User: What surface does this nanobody cover on its target, a JAB domain-containing protein from Lactiplantibacillus plantarum?

Target sequence: MGQVYGSEQLGAVLARDFANLEQEQLQLLCLDTKNQVIKRQVFFQGTLNSCPAQPREIIKVALTTPTARVVIAHNHPSGDVTPSKKDVEFTKRLQLACELMGLPLLDSFIIGVNDYFSFAEQGVLNCNTDS

Starting nanobody: QVQLQESGGGLVQAGGSLRLSCAASGTIFSLSVVGWYRQAPGKERELVAGIIFNGDTNYADSVKGRFTISRDNAKNTVYLQMNSLKPEDTAVYYCAVLNLGEGDGPSDDPYWGQGTQVTVSS

Predicted starting complex, target first:
Amino acid sequence: MGQVYGSEQLGAVLARDFANLEQEQLQLLCLDTKNQVIKRQVFFQGTLNSCPAQPREIIKVALTTPTARVVIAHNHPSGDVTPSKKDVEFTKRLQLACELMGLPLLDSFIIGVNDYFSFAEQGVLNCNTDS
Amino acid sequence: QVQLQESGGGLVQAGGSLRLSCAASGTIFSLSVVGWYRQAPGKERELVAGIIFNGDTNYADSVKGRFTISRDNAKNTVYLQMNSLKPEDTAVYYCAVLNLGEGDGPSDDPYWGQGTQVTVSS
């Protein structure tokens, strides 16, 4: 994964990495102060007894490393990258929880077959646009 | 219905101390993340400190070493101990609570208090 330079670079890498996934999953990328990916954790949506993709579980993982900022990504196996209402609400709730704990959410990606949707690129995140 | 009450603000000389309290009702405090924000006139609201349900904390660089956030789950209260106060700490301080419990209905947006004024004179 290496260093993150921007949403287009990261979106392209994620689109390739998710290309063969048949199930929805969410991945957390923990970045250090130099935007190096220091942890990548997989969560599964819609499960009751496994590593669930809930904000409190995601934040617990991010706090186990010297994380400066985070990115999330999840796939839509259908290939349609349009965020659902639940996707938007989840992302905004996670963003606020991350802010309170000093873990700015840089972006949220929805990954399709050969395409992605970036919340930051589309102005959906309520974030300060730091370079 | 979640309700938040901040208290403990006031006027203090530089170098002094204040302790802010945020008492919450109507939420499961042990499943929450709680933060203190402040807003000075003409500036955007900024995070001061946060504390999450497991006791981990976060501080803005401008207050590290001077401010301490803590929680008392039995009293549903979060505290901000503010030591070595400076004139630039002058602001309205707000408590925010976000419940991270297992509900997944429409957004449970953070609940904000009405704010408490802190004024630090030189």
């Amino acid at each position: 994964m290496g260093q993150v330079y921007g949403s287009e670079q990261l979106g392209a890498v994620l689109a390739r990495d998710f290309a063969n996934l048949e199930q929805e999953q969410l991945q957390l990328l923990c970045l250090d102060t130099k935007n190096q990916v220091i942890k990548r954790q997989v969560f599964f949506q819609g499960t009751l007894n496994s590593c669930p993709a809930q904000p409190r579980e995601i934040i617990k993982v991010a706090l186990t490393t010297p994380t400066a900022r985070v990115v999330i990504a999840h796939n839509h196996p259908s290939g349609d990258v349009t965020p659902s209402k639940k996707d938007v609400e989840f992302t905004k709730r996670l963003q606020l929880a991350c802010e309170l704990m000093g873990l700015p959410l840089l972006d949220s990606f929805i990954i399709g077959v050969n395409d992605y949707f970036s919340f930051a690129e589309q102005g959906v995140l309520n974030c300060n646009t730091d370079s | 219905q979640v309700q938040l009450q901040e208290s403990g603000g006031g006027l203090v000389q530089a170098g002094g101390s204040l302790r802010l309290s945020c008492a919450a009702s109507g939420t499961i405090f042990s499943l929450s993340v709680v933060g203190w924000y402040r807003q000075a006139p003409g500036k955007e609201r900024e995070l001061v400190a946060g504390i999450i349900f497991n006791g981990d904390t976060n501080y803005a660089d401008s207050v590290k070493g001077r401010f301490t956030i803590s929680r008392d789950n039995a009293k549903n209260t979060v505290y901000l101990q503010m030591n070595s106060l400076k004139p630039e700490d002058t602001a309205v301080y707000y408590c925010a609570v976000l419940n991270l419990g297992e509900g997944d209905g429409p957004s449970d947006d953070p609940y904000w208090g009405q704010g408490t004024q802190v004024t630090v004179s030189s």

Model: It covers a helical surface where the target's nonpolar I59, L63, L96, A97, L100 and M101 lie beside the charged R56, K60 and R93. Numbering runs sequentially along each chain, without an antibody scheme. All structures and outcomes here are computed from models of the interface, not measured.

User: The first round makes L100I and G101V in the binder's CDR3. What happens?

Model: The pair is computed to be strongly unfavorable. Binder L100 originally rests against target R56 and A97, with a backbone hydrogen bond to R56, while G101 grazes target R56 and R93. After the edits, the model cannot place the binder reliably. Adjacent beta-branched residues may restrict the loop too much, though neither edit is isolated.

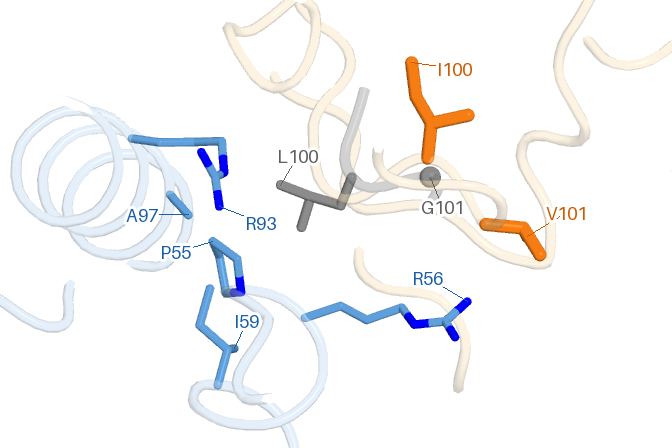
L100I and G101V near target R56, R93 and A97, with old side chains gray, new ones orange and target residues blue. Here and below, any dashes link polar atoms that lie close in one sampled model; the text goes by what most predictions agree on, which may be fewer bonds.

User: What about D56T in CDR2?

Model: It comes out ahead in the prediction and joins the parent sequence, the best design so far. The aspartate only brushes target L63 and M101, whereas threonine settles against L63, and binder F53 gains contact with target I59. Trading a charge for a methyl group probably suits this nonpolar patch.

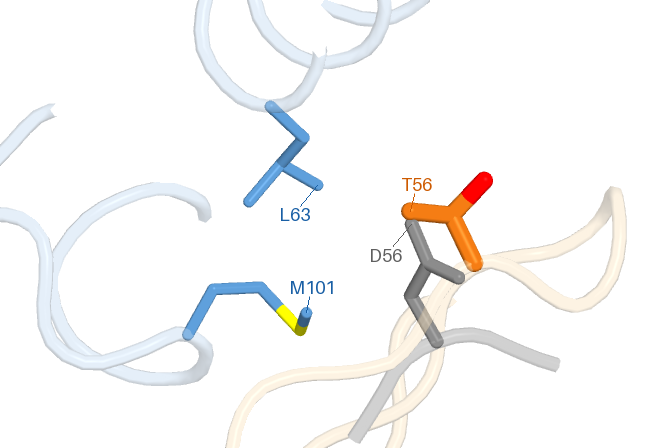
D56T beside target L63 and M101.

User: And V97I, at the base of CDR3?

Model: Predicted binding is essentially unchanged, so valine stays. Both side chains only skim target L100, and the extra carbon finds no new partner.

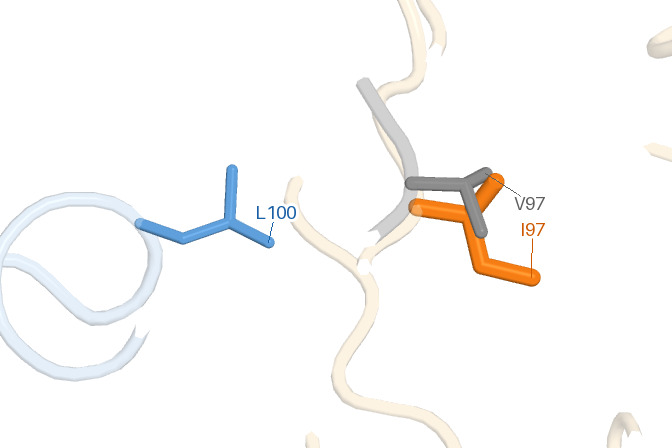
V97I beside target L100.

User: How do S107T and D108E fare together in CDR3?

Model: They are predicted to strengthen binding, and both carry forward. The serine has little contact with target E89, K92 and R93. Threonine hydrogen-bonds with the side chain and backbone of E89 and lies against K92 and R93, while binder G105 gains a backbone hydrogen bond to R93. Position 108 stays peripheral, near target L96. The loop seems better seated, but the credit belongs to the pair.

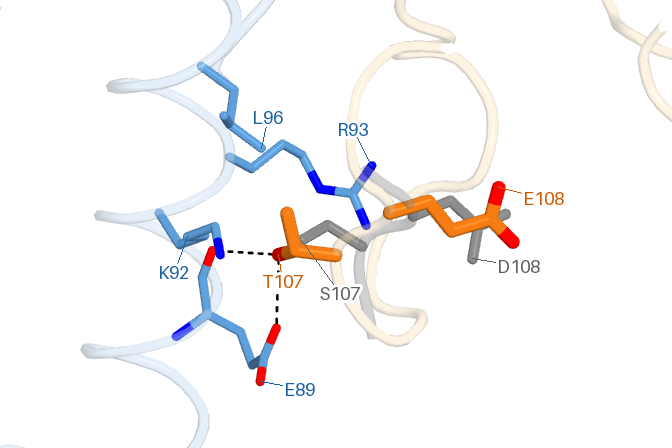
S107T and D108E with target E89, K92, R93 and L96.

User: Suppose CDR3 takes L100K and D109Y.

Model: That design is much less likely to bind, by the model. Binder L100 gives up its place against target R56, R93 and A97, and D109 loses its salt bridge to target K92. Neither replacement finds a stable partner, and CDR2 loses contacts too. Lysine between arginines plausibly meets repulsion, and tyrosine cannot replace the acid's charge.

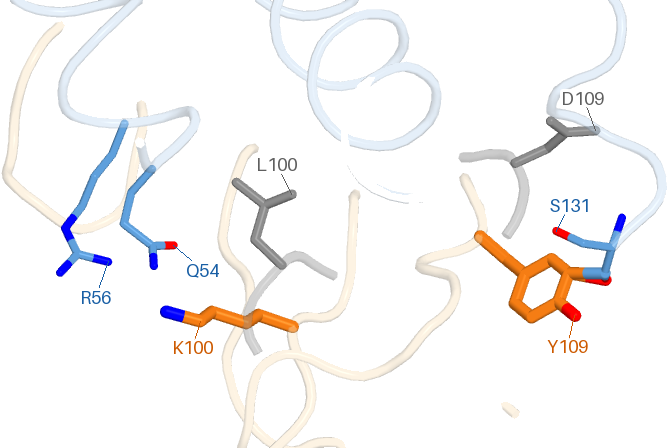
L100K and D109Y with target Q54, R56 and S131, the old binder overlaid on the new pose.

User: What do I52F and N58M do in CDR2?

Model: They are predicted to destabilize the complex severely. In the parent sequence, I52 nestles against target K60, L63 and M101, and N58 hydrogen-bonds to the backbone of M101. The edited binder has no dependable placement. The ring may be too bulky, and methionine lacks asparagine's hydrogen-bonding amide, so either could be responsible.

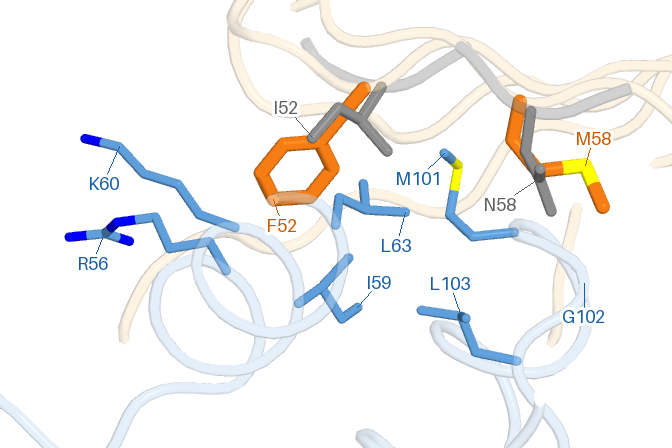
I52F and N58M near target K60, L63 and M101.

User: How about N99G in CDR3?

Model: It comes out behind in the prediction. Both residues make only glancing contact with target R93, but elsewhere binder T107 loses hydrogen bonds to target E89, and binder F53 leaves target I59. Glycine may loosen the loop that positions those contacts.

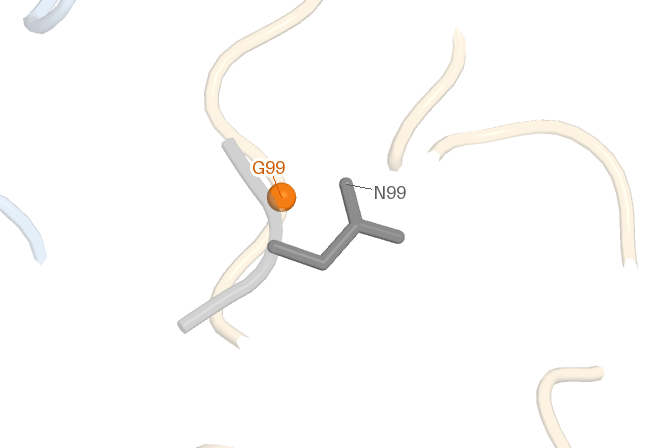
N99G, with no target residue close enough to be drawn.

User: What if the binder takes L100D alone?

Model: The edit is predicted to weaken binding sharply. Aspartate forms a salt bridge with target R56 but gives up leucine's nonpolar contacts with R56, R93 and A97. The binder shifts, and its framework Y37 loses hydrogen bonds to the backbone of target E99 and L100. Charge pairing apparently cannot make up for leucine's fit.

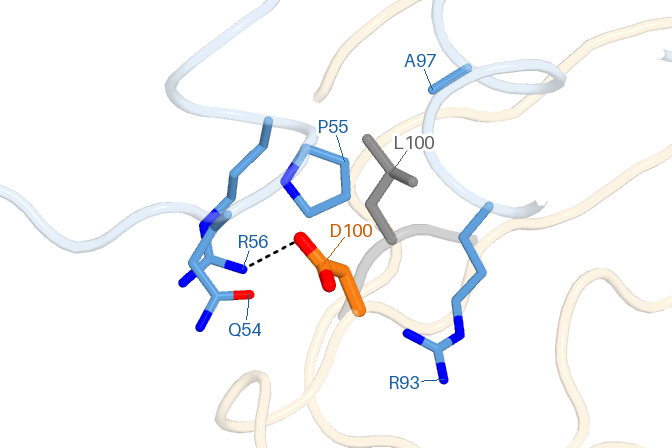
L100D among target R56, R93 and A97.

User: This round pairs G50S in CDR2 with P110R in CDR3. What is the result?

Model: The design falls far behind in the prediction. The glycine sits just within reach of target M101, while serine contacts target L100 and hydrogen-bonds to its backbone. However, arginine largely loses proline's contact with target L96, and binder Y37 again loses its hydrogen bonds. The new contacts seem to come at the expense of a better arrangement.

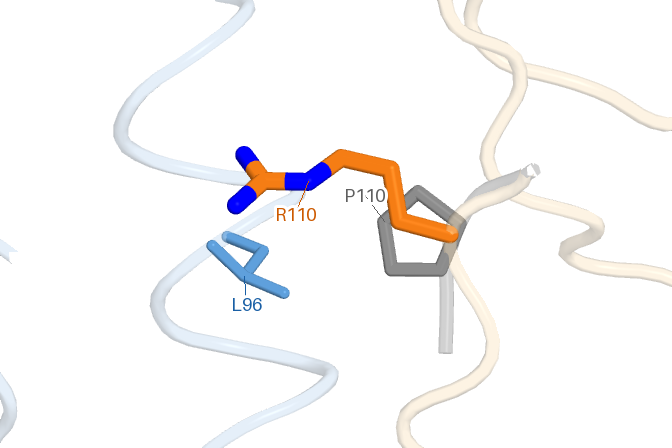
P110R near target L96, the old binder overlaid on the new pose.

User: And N54V in CDR2 with G105S in CDR3?

Model: These are computed to be unfavorable. Valine contacts target K60 more closely than asparagine does, but position 105 loses its backbone hydrogen bond to target R93. Binder N99 picks one up there, while T107 loses hydrogen bonds to target E89. The loop may prefer glycine's backbone freedom, although valine could share the blame.

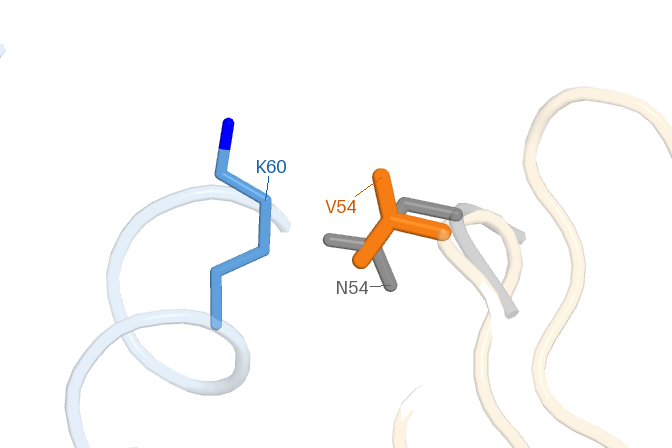
N54V beside target K60.

User: What does the binder edit L100Y do?

Model: By the model, it makes the nanobody far less likely to bind. Tyrosine reaches target P55 and hydrogen-bonds to the backbone of R93, but leucine's hold on R56 and A97 is gone. Binder I52 and F53 lose contacts as well, suggesting that the larger ring unseats neighboring CDR2.

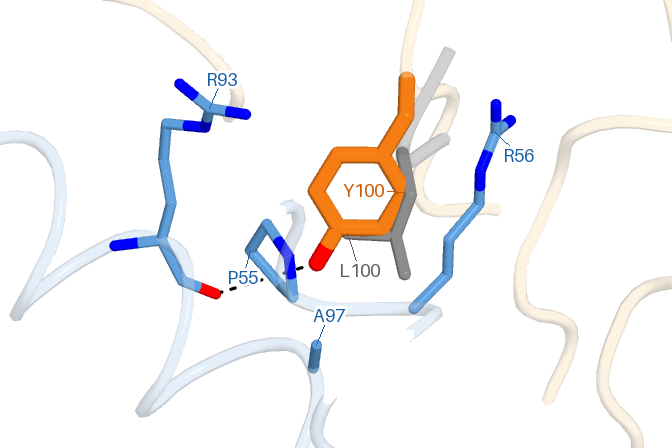
L100Y among target P55, R56, R93 and A97.

User: How does I52L fare in CDR2?

Model: It is predicted to weaken binding. Leucine keeps target K60 and M101 but exchanges L63 for I59. Binder F53 loses I59, and Y37 loses its hydrogen bond to the backbone of target L100. Since the isomers are similarly hydrophobic, shape probably makes the difference.

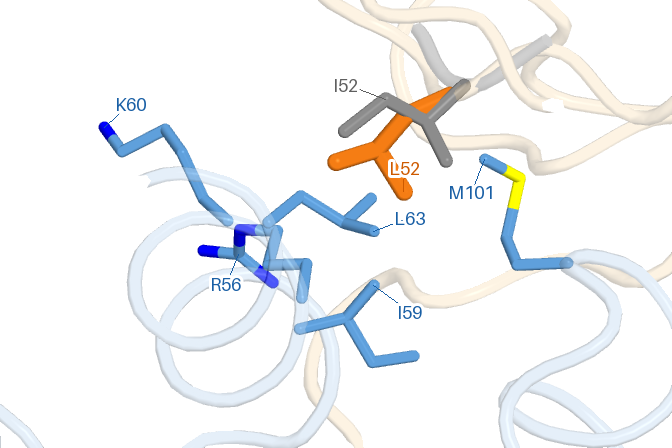
I52L among target I59, K60, L63 and M101.

User: What about G35A in CDR1 with L98M in CDR3?

Model: Together they are predicted to stabilize the complex, and both enter the parent sequence. Alanine's methyl meets target L100, which glycine hardly reaches. Methionine keeps leucine's contacts with target L96 and A97 and extends to R93. Binder P110 and W112 also close around target L100, although V33 leaves it and some other contacts lapse. Snugger nonpolar packing is a plausible explanation.

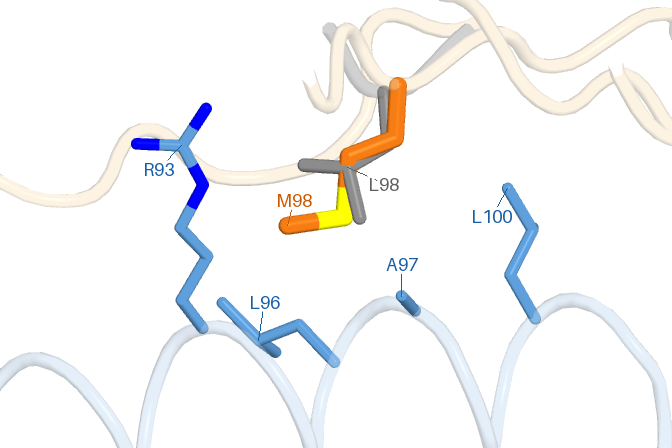
L98M with target R93, L96, A97 and L100.

User: What happens with N99E and L100D in CDR3?

Model: The combination is computed to be unfavorable. Glutamate preserves the backbone hydrogen bond that N99 now makes to target R93. Aspartate, however, loses leucine's contacts with target P55, R56 and A97 and only grazes the arginines, while binder I52 slips off target K60 and L63. Here too, added negative charge seems a poor substitute for leucine.

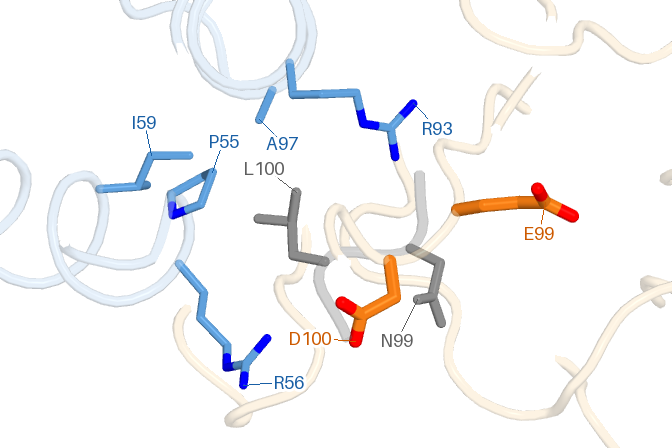
N99E and L100D near target P55, R56, R93 and A97.

User: And the reversions M98L and T107S?

Model: The prediction comes out about level, so the parent sequence stands. Leucine loses methionine's reach to target R93, and serine keeps K92 and R93 but drops the hydrogen bonds to E89. New backbone hydrogen bonds, from binder G101 to target R56 and binder G103 to target R93, may compensate, even as binder L100 loses its own. Neither M98 nor T107 therefore looks indispensable.

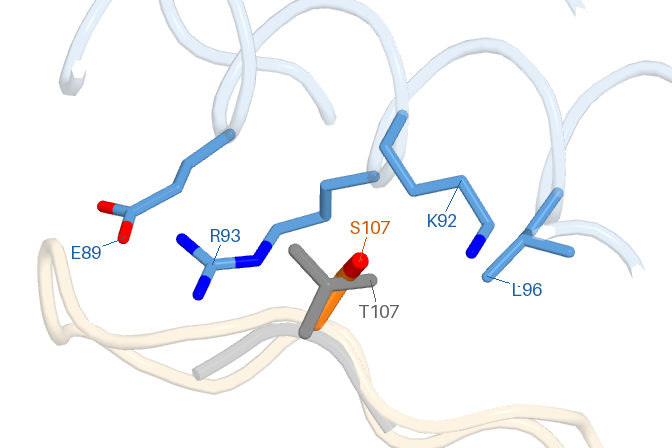
T107S with target E89, K92, R93 and L96.

User: Which design is best overall?

Model: The one carrying G35A, D56T, L98M, S107T and D108E. It comes out far ahead of the start in the prediction, with moderate confidence in the modelled interface.

Final nanobody: QVQLQESGGGLVQAGGSLRLSCAASGTIFSLSVVAWYRQAPGKERELVAGIIFNGTTNYADSVKGRFTISRDNAKNTVYLQMNSLKPEDTAVYYCAVMNLGEGDGPTEDPYWGQGTQVTVSS

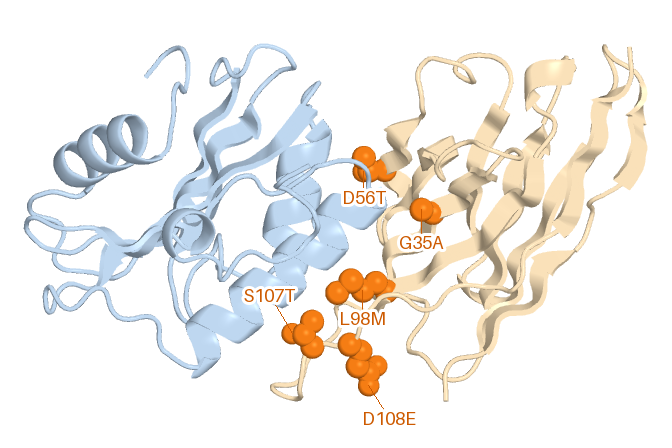
The final complex, with the target pale blue, the binder pale orange and side chains that differ from the start as orange spheres.

User: What does this target want from a binder?

Model: The predictions favor closely fitted nonpolar side chains, supported by hydrogen bonds. Binder position 100 does best as leucine, against target P55, R56 and A97, and position 52 as isoleucine, against target K60, L63 and M101. Beside them, binder F53 covers target R56 and I59, and threonine suits position 56 better than aspartate.

Target L100 is well enclosed by binder A35, Y37, P110 and W112, with methionine or leucine at binder 98 covering target L96 and A97. Polar support comes from binder Y37 and N58 bonding to the target's backbone, and from CDR3 running along target E89, K92 and R93, with a small hydroxyl residue at 107.

The predictions argue against charge or an aromatic ring at binder 100, glycine at 99, and even leucine at 52. Replacing binder G50, N54, N58, G101, G105, D109 or P110 also looks risky, though those edits appear only in pairs. Above all, they disfavor gaining a salt bridge or hydrogen bond at the cost of the surrounding fit.